# Reshaping an antibody's contacts with a bacterial Kazal domain

The target is a Kazal domain protein from the FCB group of bacteria.

Target sequence: MYLFCFTTLLGCTSNDEKVTKGCIDPNLIDENAICTEEYFPVCGCDGIVYSNACKASSAGVISYSDGICD

The binder is an antibody Fv, with heavy chain HC and light chain LC, each numbered sequentially from its first residue.

Starting design, HC then LC: VH: QVQLVQSGGEVKKPGASVKVSCKASGYTFTNVLISWVRQAPGQGLEWMGWISDQLNAAKYAQKVQGRVSMTIDTHTSTANMELRSLRSDDTAVYYCAKWNLKTPDNPNVKEEVVWGQGTTVTVSS VL: DVVMTQSPLSLPVTLGQPASISCRSSQSLLDSNGNNKLSWFQQRPGQSPRRLIYKASNRASGVPDRFSGSGSGTDFTLKISRVEAEDVGVYYCMQLLSYPWTFGGGTKVEIK

This is the structural model for those sequences.
């Protein structure tokens, strides 16, 4: 998750900002989600590895693929 | 500066087991995945599997499934790969490779892959 | 298993000239995020492999800019714009979309 792109830091105004903005949907964030502990890692569109899809979705990630990020 | 140091070369007979270790100096094995890859003499690279303490998971290539065990000890920063029921076609150089993982707790870690120096395992009767 | 086919198997090159290595996968390597799950590795004689390229076109840290990757889906290319003596070795593509992760057979780059 690119939290630095939402600060006053210079340099967060590029294609990276657009990709980050399009990946995380704040309305999908669910800090109270109960996810199974199935270990089936996914790579979120934010470039972050989540231990399973439920944890990615609960972080607001709108797209993910099976496996680790490279 | 992270370095992976592997255990020394081994000569084994068919049917024996081998355990290859892979140790990081100056770094803990958090937020990483340790992959094992082997290379038979004069041949290309063959993936054997990976293990990650961070993901609490391991995956093994089907070709070695049932004969391989991988472990990781984050306290000693050491990964081990054990291959059992050795055959002559298991003769190879065995590499460990550390893959950095960006995770929610550590989103800014660099995408790096660092390889150990390799461990020669020779299986001969 | 995803089959990775490299060509050529051997590539003699003249110092300072470009080199191009092809890698083709038996199925698309594009993931749900739109990334090609393909990496390129270099193995110099007597050394461990080193990652050059990830996601088909991103140079890994510390890799000289004479190395570039391109391609999408099933067809990928590694280019060296001006070959140097230190570039001798075997180059491998690797897919990490599906288990087992699989490598191409390698392309040996030699100075002629």
């Amino acid at each position: 998750m690119y939290l630095f792109c939402f600060t006053t830091l210079l340099g967060c105004t590029s294609n990276d900002e657009k990709v980050t903005k399009g990946c995380i949907d704040p309305n999908l964030i669910d800090e109270n989600a109960i996810c199974t502990e199935e270990y089936f890692p996914v790579c979120g569109c934010d470039g972050i590895v989540y231990s399973n899809a439920c944890k990615a979705s609960s972080a607001g990630v709108i797209s993910y693929s099976d496996g680790i990020c490279d | 500066q992270v370095q992976l140091v592997q255990s020394g070369g081994e000569v084994k007979k068919p049917g024996a087991s081998v355990k290859v270790s892979c140790k990081a100096s100056g770094y803990t094995f958090t937020n990483v995945l340790i992959s094992w890859v082997r290379q038979a003499p004069g041949q290309g690279l063959e993936w054997m599997g990976w293990i990650s303490d961070q993901l609490n998971a391991a995956k093994y290539a089907q070709k070695v499934q049932g004969r391989v065990s991988m472990t990781i000890d984050t306290h000693t920063s050491t990964a081990n790969m054990e291959l059992r029921s050795l055959r002559s076609d298991d003769t190879a150089v065995y590499y460990c490779a550390k893959w950095n993982l960006k995770t929610p707790d550590n989103p800014n870690v660099k995408e790096e892959v660092v390889w150990g120096q390799g461990t020669t395992v020779t299986v001969s009767s | 298993d995803v089959v990775m086919t490299q060509s050529p198997l051997s590539l003699p090159v003249t110092l300072g000239q470009p080199a191009s290595i092809s890698c083709r996968s038996s199925q698309s390597l594009l993931d749900s995020n739109g990334n090609n799950k393909l990496s390129w590795f270099q193995q110099r004689p007597g050394q461990s492999p080193r990652r050059l390229i990830y996601k088909a076109s991103n140079r890994a840290s510390g890799v000289p800019d004479r190395f570039s990757g391109s391609g999408s889906g099933t067809d990928f290319t590694l280019k060296i714009s001006r070959v140097e003596a230190e570039d001798v070795g075997v180059y491998y593509c690797m897919q990490l979309l599906s288990y087992p992760w699989t490598f191409g057979g390698g392309t040996k780059v030699e100075i002629k």

The structures here are computed, and so are the outcomes: each verdict comes from predicted interface scores, not from a measured affinity.

## Trial 1: HC L33Y

Introducing L33Y into HC is predicted to lower the binder's affinity for the target. The starting design is the parent here, and it stays the parent.

L33 sits in CDR-H1, where its side chain lies against the target's I68, one nonpolar group on another. The model does not settle on a placement for Y33, so its new contacts cannot be read. A likely reason for the loss is that tyrosine is bulkier than leucine and brings a polar hydroxyl to a spot that suits a modest, greasy side chain.

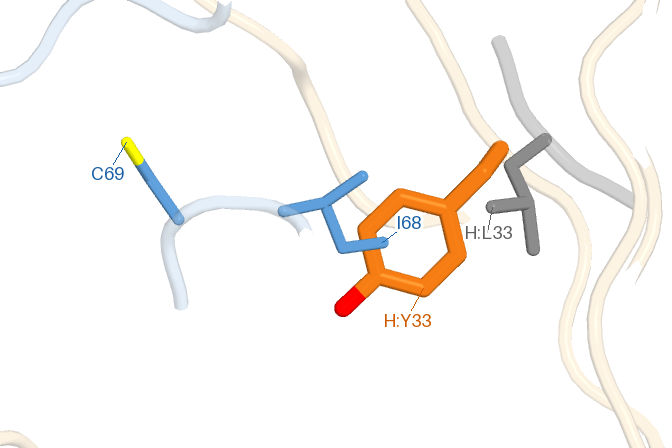
HC L33Y beside I68 and C69 of the target, with the old side chain in gray, the new one in orange and the target's residues in blue. Throughout, dashed lines are the polar contacts of just the one model drawn; only those that persist from model to model count as bonds in the text.

## Trial 2: HC K102F

If we introduce K102F in HC, what we will see, according to the prediction, is looser binding. The starting design remains the parent.

K102 belongs to CDR-H3. Its side chain rests on the target's I48, while its backbone hydrogen-bonds with the backbone of V49. The variant's own placement is uncertain, so we cannot say which of these contacts survives. Phenylalanine replaces a long, flexible, positively charged chain with a rigid, uncharged ring, and that exchange probably suits this edge of the target poorly.

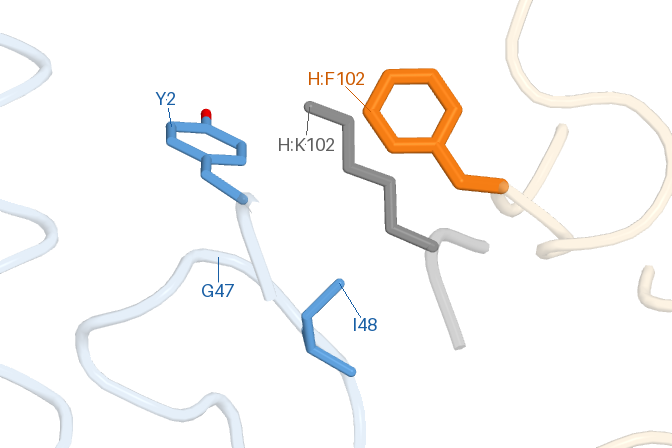
HC K102F near Y2, G47 and I48 of the target, with the variant laid onto the earlier design's pose.

## Trial 3: HC P107W

Relative to the parent, P107W in HC is predicted to weaken the association with the target. The starting design is carried forward again.

P107 is further along CDR-H3 and makes only marginal contact with the target's I48. The old residue therefore gives up little direct contact, and the model offers no dependable position for W107. The likeliest problem is size: tryptophan is far larger than proline, and the loop may have to shift to house it.

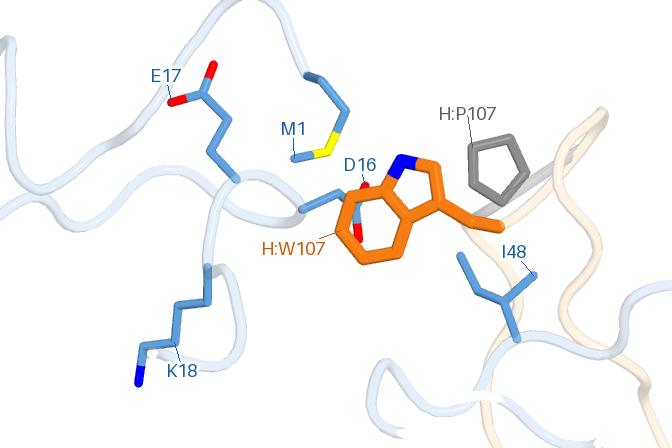
HC P107W with M1, D16, E17, K18 and I48 of the target.

## Trial 4: LC W101A

What the LC W101A variant does to binding, relative to the parent, is reduce it, as far as the model can tell. The starting design still stands.

W101, in CDR-L3, lays its broad aromatic side chain on the target's I68. Alanine keeps only a methyl group. Its placement is not resolved well enough to list contacts, but the simplest inference is that too little nonpolar surface remains to cover I68.

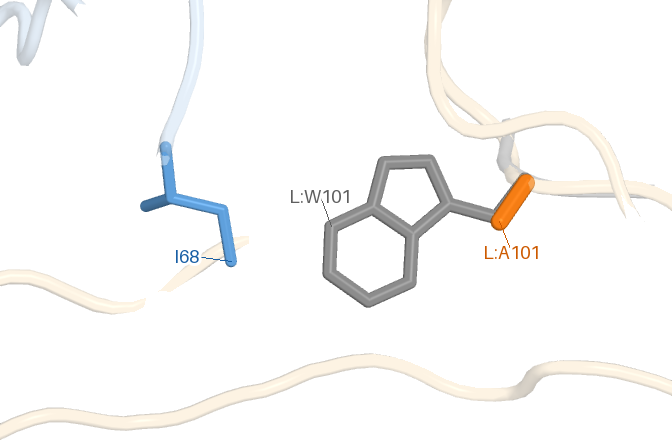
HC's partner chain at LC W101A, drawn with I68 of the target.

## Trial 5: HC P104D

P104D in HC is a predicted loss for binding, and the parent is unchanged.

P104 is a CDR-H3 residue that touches the target's I48 and Y50. Aspartate is similar in size but charged, and it lacks the ring that stiffens proline's backbone. Its contacts cannot be read with any assurance. The loss plausibly reflects a loop that is no longer held in the same shape.

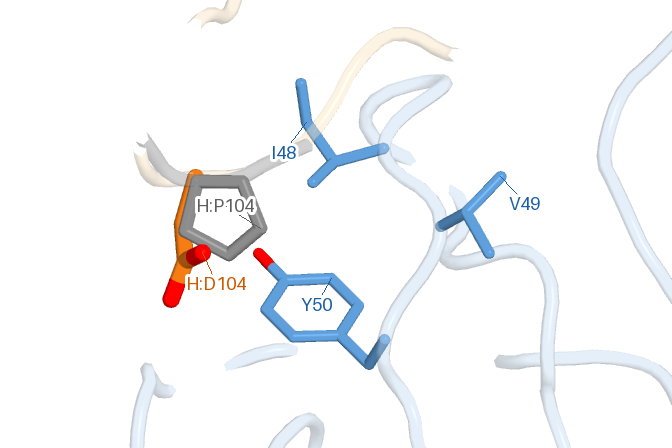
HC P104D with I48, V49 and Y50 of the target.

## Trial 6: LC L96I

Carrying L96I in LC, the binder is, in relation to the parent, improved in predicted binding. This variant becomes the new parent.

L96 is in CDR-L3 and leans on the target's D70. I96 keeps that contact and adds one to I68. The surroundings also rearrange: LC R51 forms a salt bridge with D70 and LC Y54 moves against it, while LC K37 gives up its own salt bridge and packing there. LC N33 loses a hydrogen bond to the backbone of Y64. Isoleucine is as nonpolar as leucine but branches differently, and the added contact with I68 may be part of the gain.

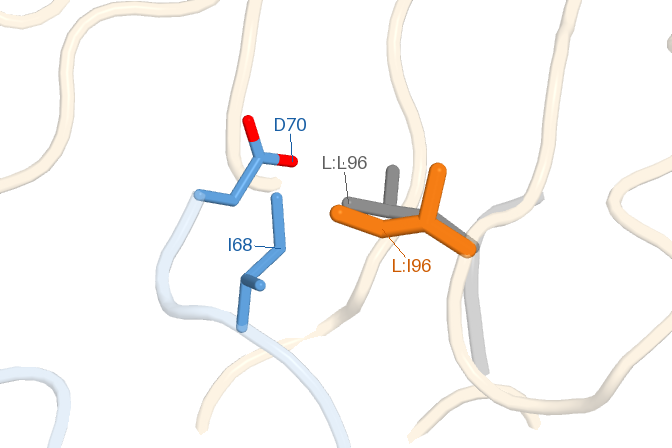
LC L96I with I68 and D70 of the target.

## Trial 7: HC K102R

Introducing K102R into HC is predicted to raise the binder's affinity for the target. It joins L96I in the new parent.

In the preceding parent, K102 keeps its backbone pairing with the target's V49, but its side chain no longer has a steady contact. R102 retains the pairing and rests on I48. Arginine preserves the positive charge that phenylalanine removed at this position, and its longer side chain probably helps it reach across I48.

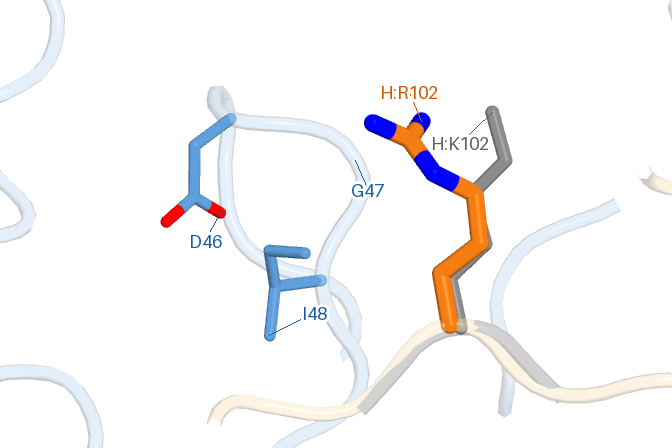
HC K102R with D46, G47 and I48 of the target.

## Trial 8: HC T103G

If we introduce T103G in HC, what we will see is much looser binding, by the model's estimate. The parent stays as it was.

T103 only grazes the target's I48 and V49, so lost side-chain contact seems too small to account for a drop this large. The variant's pose is unsettled. Glycine has no side chain and gives the backbone more freedom, so a looser CDR-H3 is a reasonable inference, with residues on both sides of it touching the target.

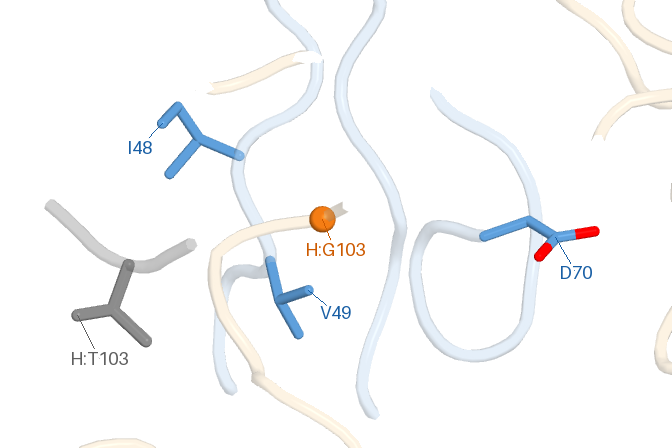
HC T103G with I48, V49 and D70 of the target, the variant laid onto the earlier design's pose.

## Trial 9: HC L55S

Relative to the parent, L55S in HC is predicted to strengthen the association with the target by a large margin. It is carried forward with L96I and K102R.

L55, in CDR-H2, packs against the target's P41 and V49. S55 abandons both and comes only marginally near E37. The compensation appears around Y39, where HC W50, S52 and Q54 all gain contact, although HC N56 loses both its hydrogen bond and its packing there. Serine is smaller and more polar than leucine, which may let the loop resettle around the aromatic ring of Y39.

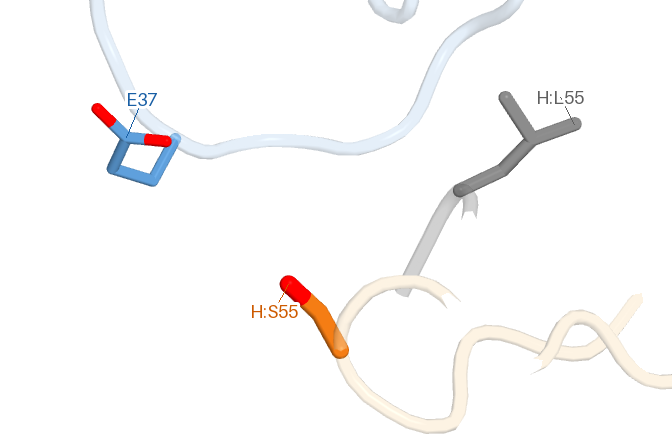
HC L55S near E37 of the target, with the old binder laid onto the new pose.

## Trial 10: HC P104M

What the HC P104M variant does to predicted binding, relative to the parent, is reduce it severely. The parent is retained.

P104 again touches the target's I48 and Y50. M104 holds on to Y50 but loses I48. Methionine is nonpolar, so greasiness alone does not satisfy this position. Like aspartate, it lacks proline's rigid ring, and that shared loss is the inference that fits both variants.

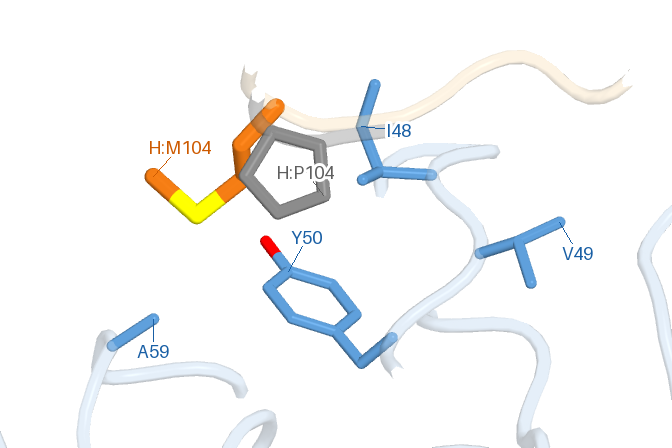
HC P104M with I48, V49, Y50 and A59 of the target.

## Trial 11: HC D105E

D105E in HC is predicted to be binding-neutral, and the parent does not change.

D105 sits beside P104 in CDR-H3 but has no steady contact with the target, and neither does E105. The negative charge is kept and the side chain grows by one carbon, so a flat result is unsurprising.

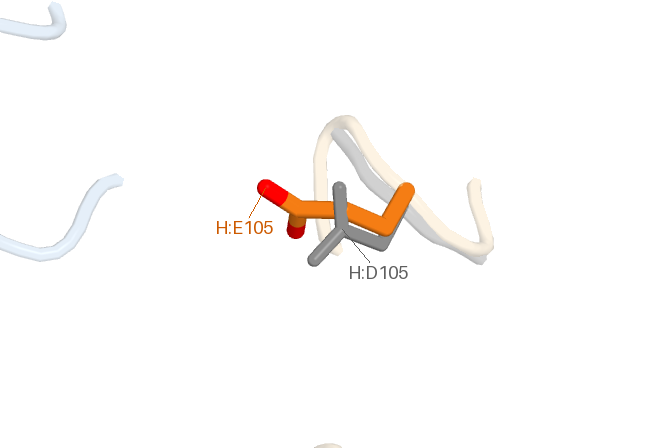
HC D105E, with no target residue close enough to be drawn.

## Trial 12: HC Q54Y

Carrying Q54Y in HC, the binder is, in relation to the parent, essentially unchanged in predicted binding. The parent keeps Q54.

Q54, in CDR-H2, packs on the target's Y39. Y54 does the same, reaches S51 as well and forms a hydrogen bond to E37. On paper that is a richer set of contacts, and the contacts do not explain why it brings no predicted advantage.

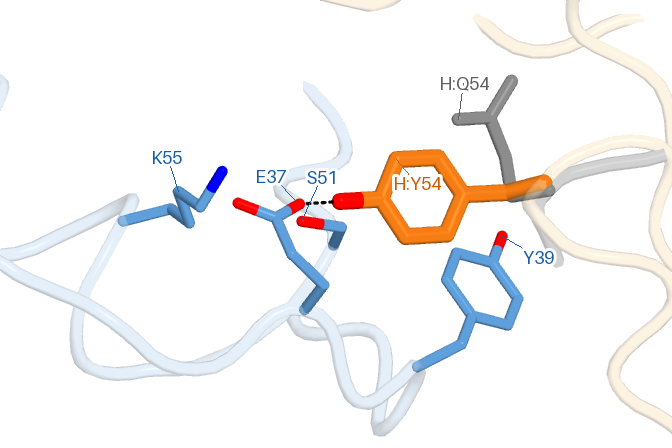
HC Q54Y with E37, Y39, S51 and K55 of the target.

## Trial 13: HC P107W on the newer parent

Introducing P107W into HC, now alongside L96I, K102R and L55S, is predicted to lower the binder's affinity for the target. The parent stays.

This time W107 has a readable position, and it packs on the target's I48, where P107 makes only slight contact. Meanwhile HC R102 loses its hydrogen bond to the backbone of G47. The bulky ring may gain its own contact at the expense of its neighbor's, and its size remains a plausible liability in both parents.

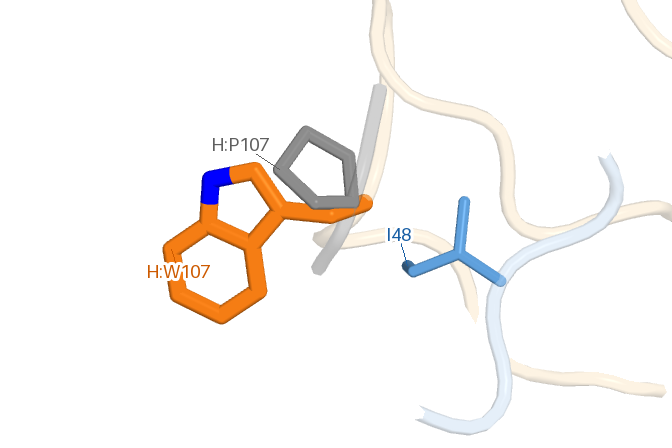
HC P107W with I48 of the target, in the newer parent.

## Trial 14: HC E111S

If we introduce E111S in HC, what we will see is steady binding, by prediction. The parent keeps E111.

E111, late in CDR-H3, packs on the target's D70, and S111 hardly reaches it. Both E111 and D70 are acidic, so losing the contact may be offset by removing two like charges from close quarters.

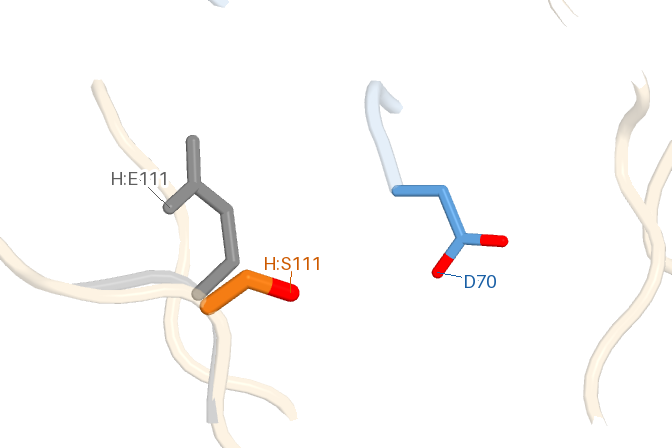
HC E111S with D70 of the target.

## Trial 15: LC N36L

Relative to the parent, N36L in LC is not predicted to alter the association with the target. The parent is kept.

Neither N36 nor L36, in CDR-L1, has a steady contact with the target. The neighboring LC K37 gains packing on D70, but this does not register as a predicted improvement.

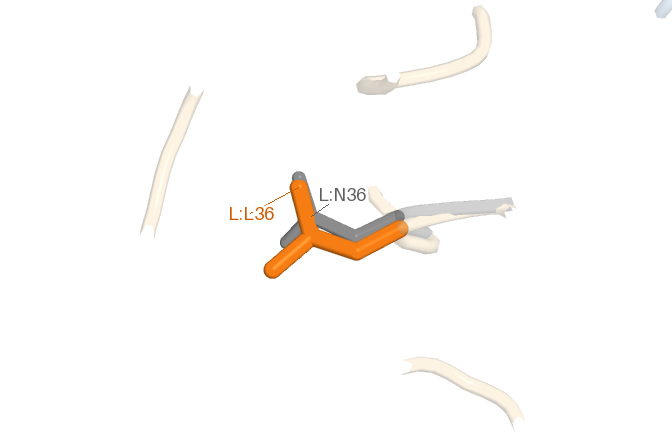
LC N36L, with no target residue close enough to be drawn.

## The best design

The overall best is the starting design plus LC L96I, HC K102R and HC L55S. It is predicted to bind far better than the start.

Final design, HC then LC: VH: QVQLVQSGGEVKKPGASVKVSCKASGYTFTNVLISWVRQAPGQGLEWMGWISDQSNAAKYAQKVQGRVSMTIDTHTSTANMELRSLRSDDTAVYYCAKWNLRTPDNPNVKEEVVWGQGTTVTVSS VL: DVVMTQSPLSLPVTLGQPASISCRSSQSLLDSNGNNKLSWFQQRPGQSPRRLIYKASNRASGVPDRFSGSGSGTDFTLKISRVEAEDVGVYYCMQILSYPWTFGGGTKVEIK

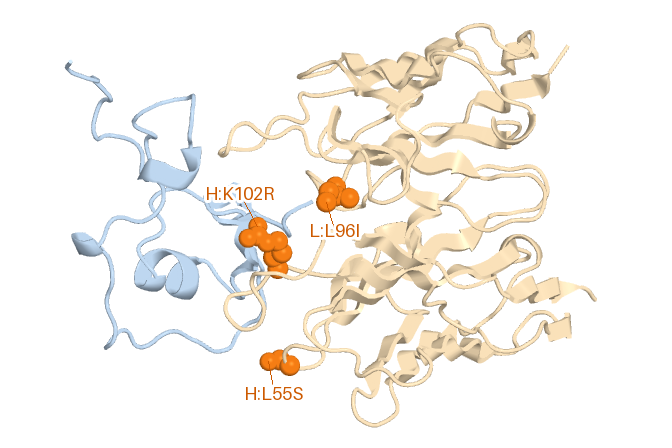
The whole final complex, with the target in pale blue, the binder in pale orange and the side chains that differ from the start as orange spheres.

## What this target wants from a binder

The predictions favor nonpolar cover over I68. HC L33 and LC W101 supply it, and replacing either with the one alternative tried is costly. LC I96 adds to it and also touches D70. That acidic residue is met by LC R51 and K55, so basic side chains look sensible nearby, though neither was varied.

Along I48, V49 and Y50, CDR-H3 needs a long, positively charged side chain at 102, with arginine favored over lysine and phenylalanine disfavored. It also needs proline at 104, since neither a charged nor a greasy substitute serves. Glycine at 103 and tryptophan at 107 are best avoided.

At Y39, the predictions favor a small, polar residue at HC 55, with W50, S52 and Q54 gathered around the ring. Position 54 accepts glutamine or tyrosine. HC 105, HC 111 and LC 36 tolerate the changes tried, so they offer freedom more than leverage. In CDR-L1, D31, S32 and N33 hydrogen-bond along C43 to S65; they were never changed, so their importance is inferred from contacts alone.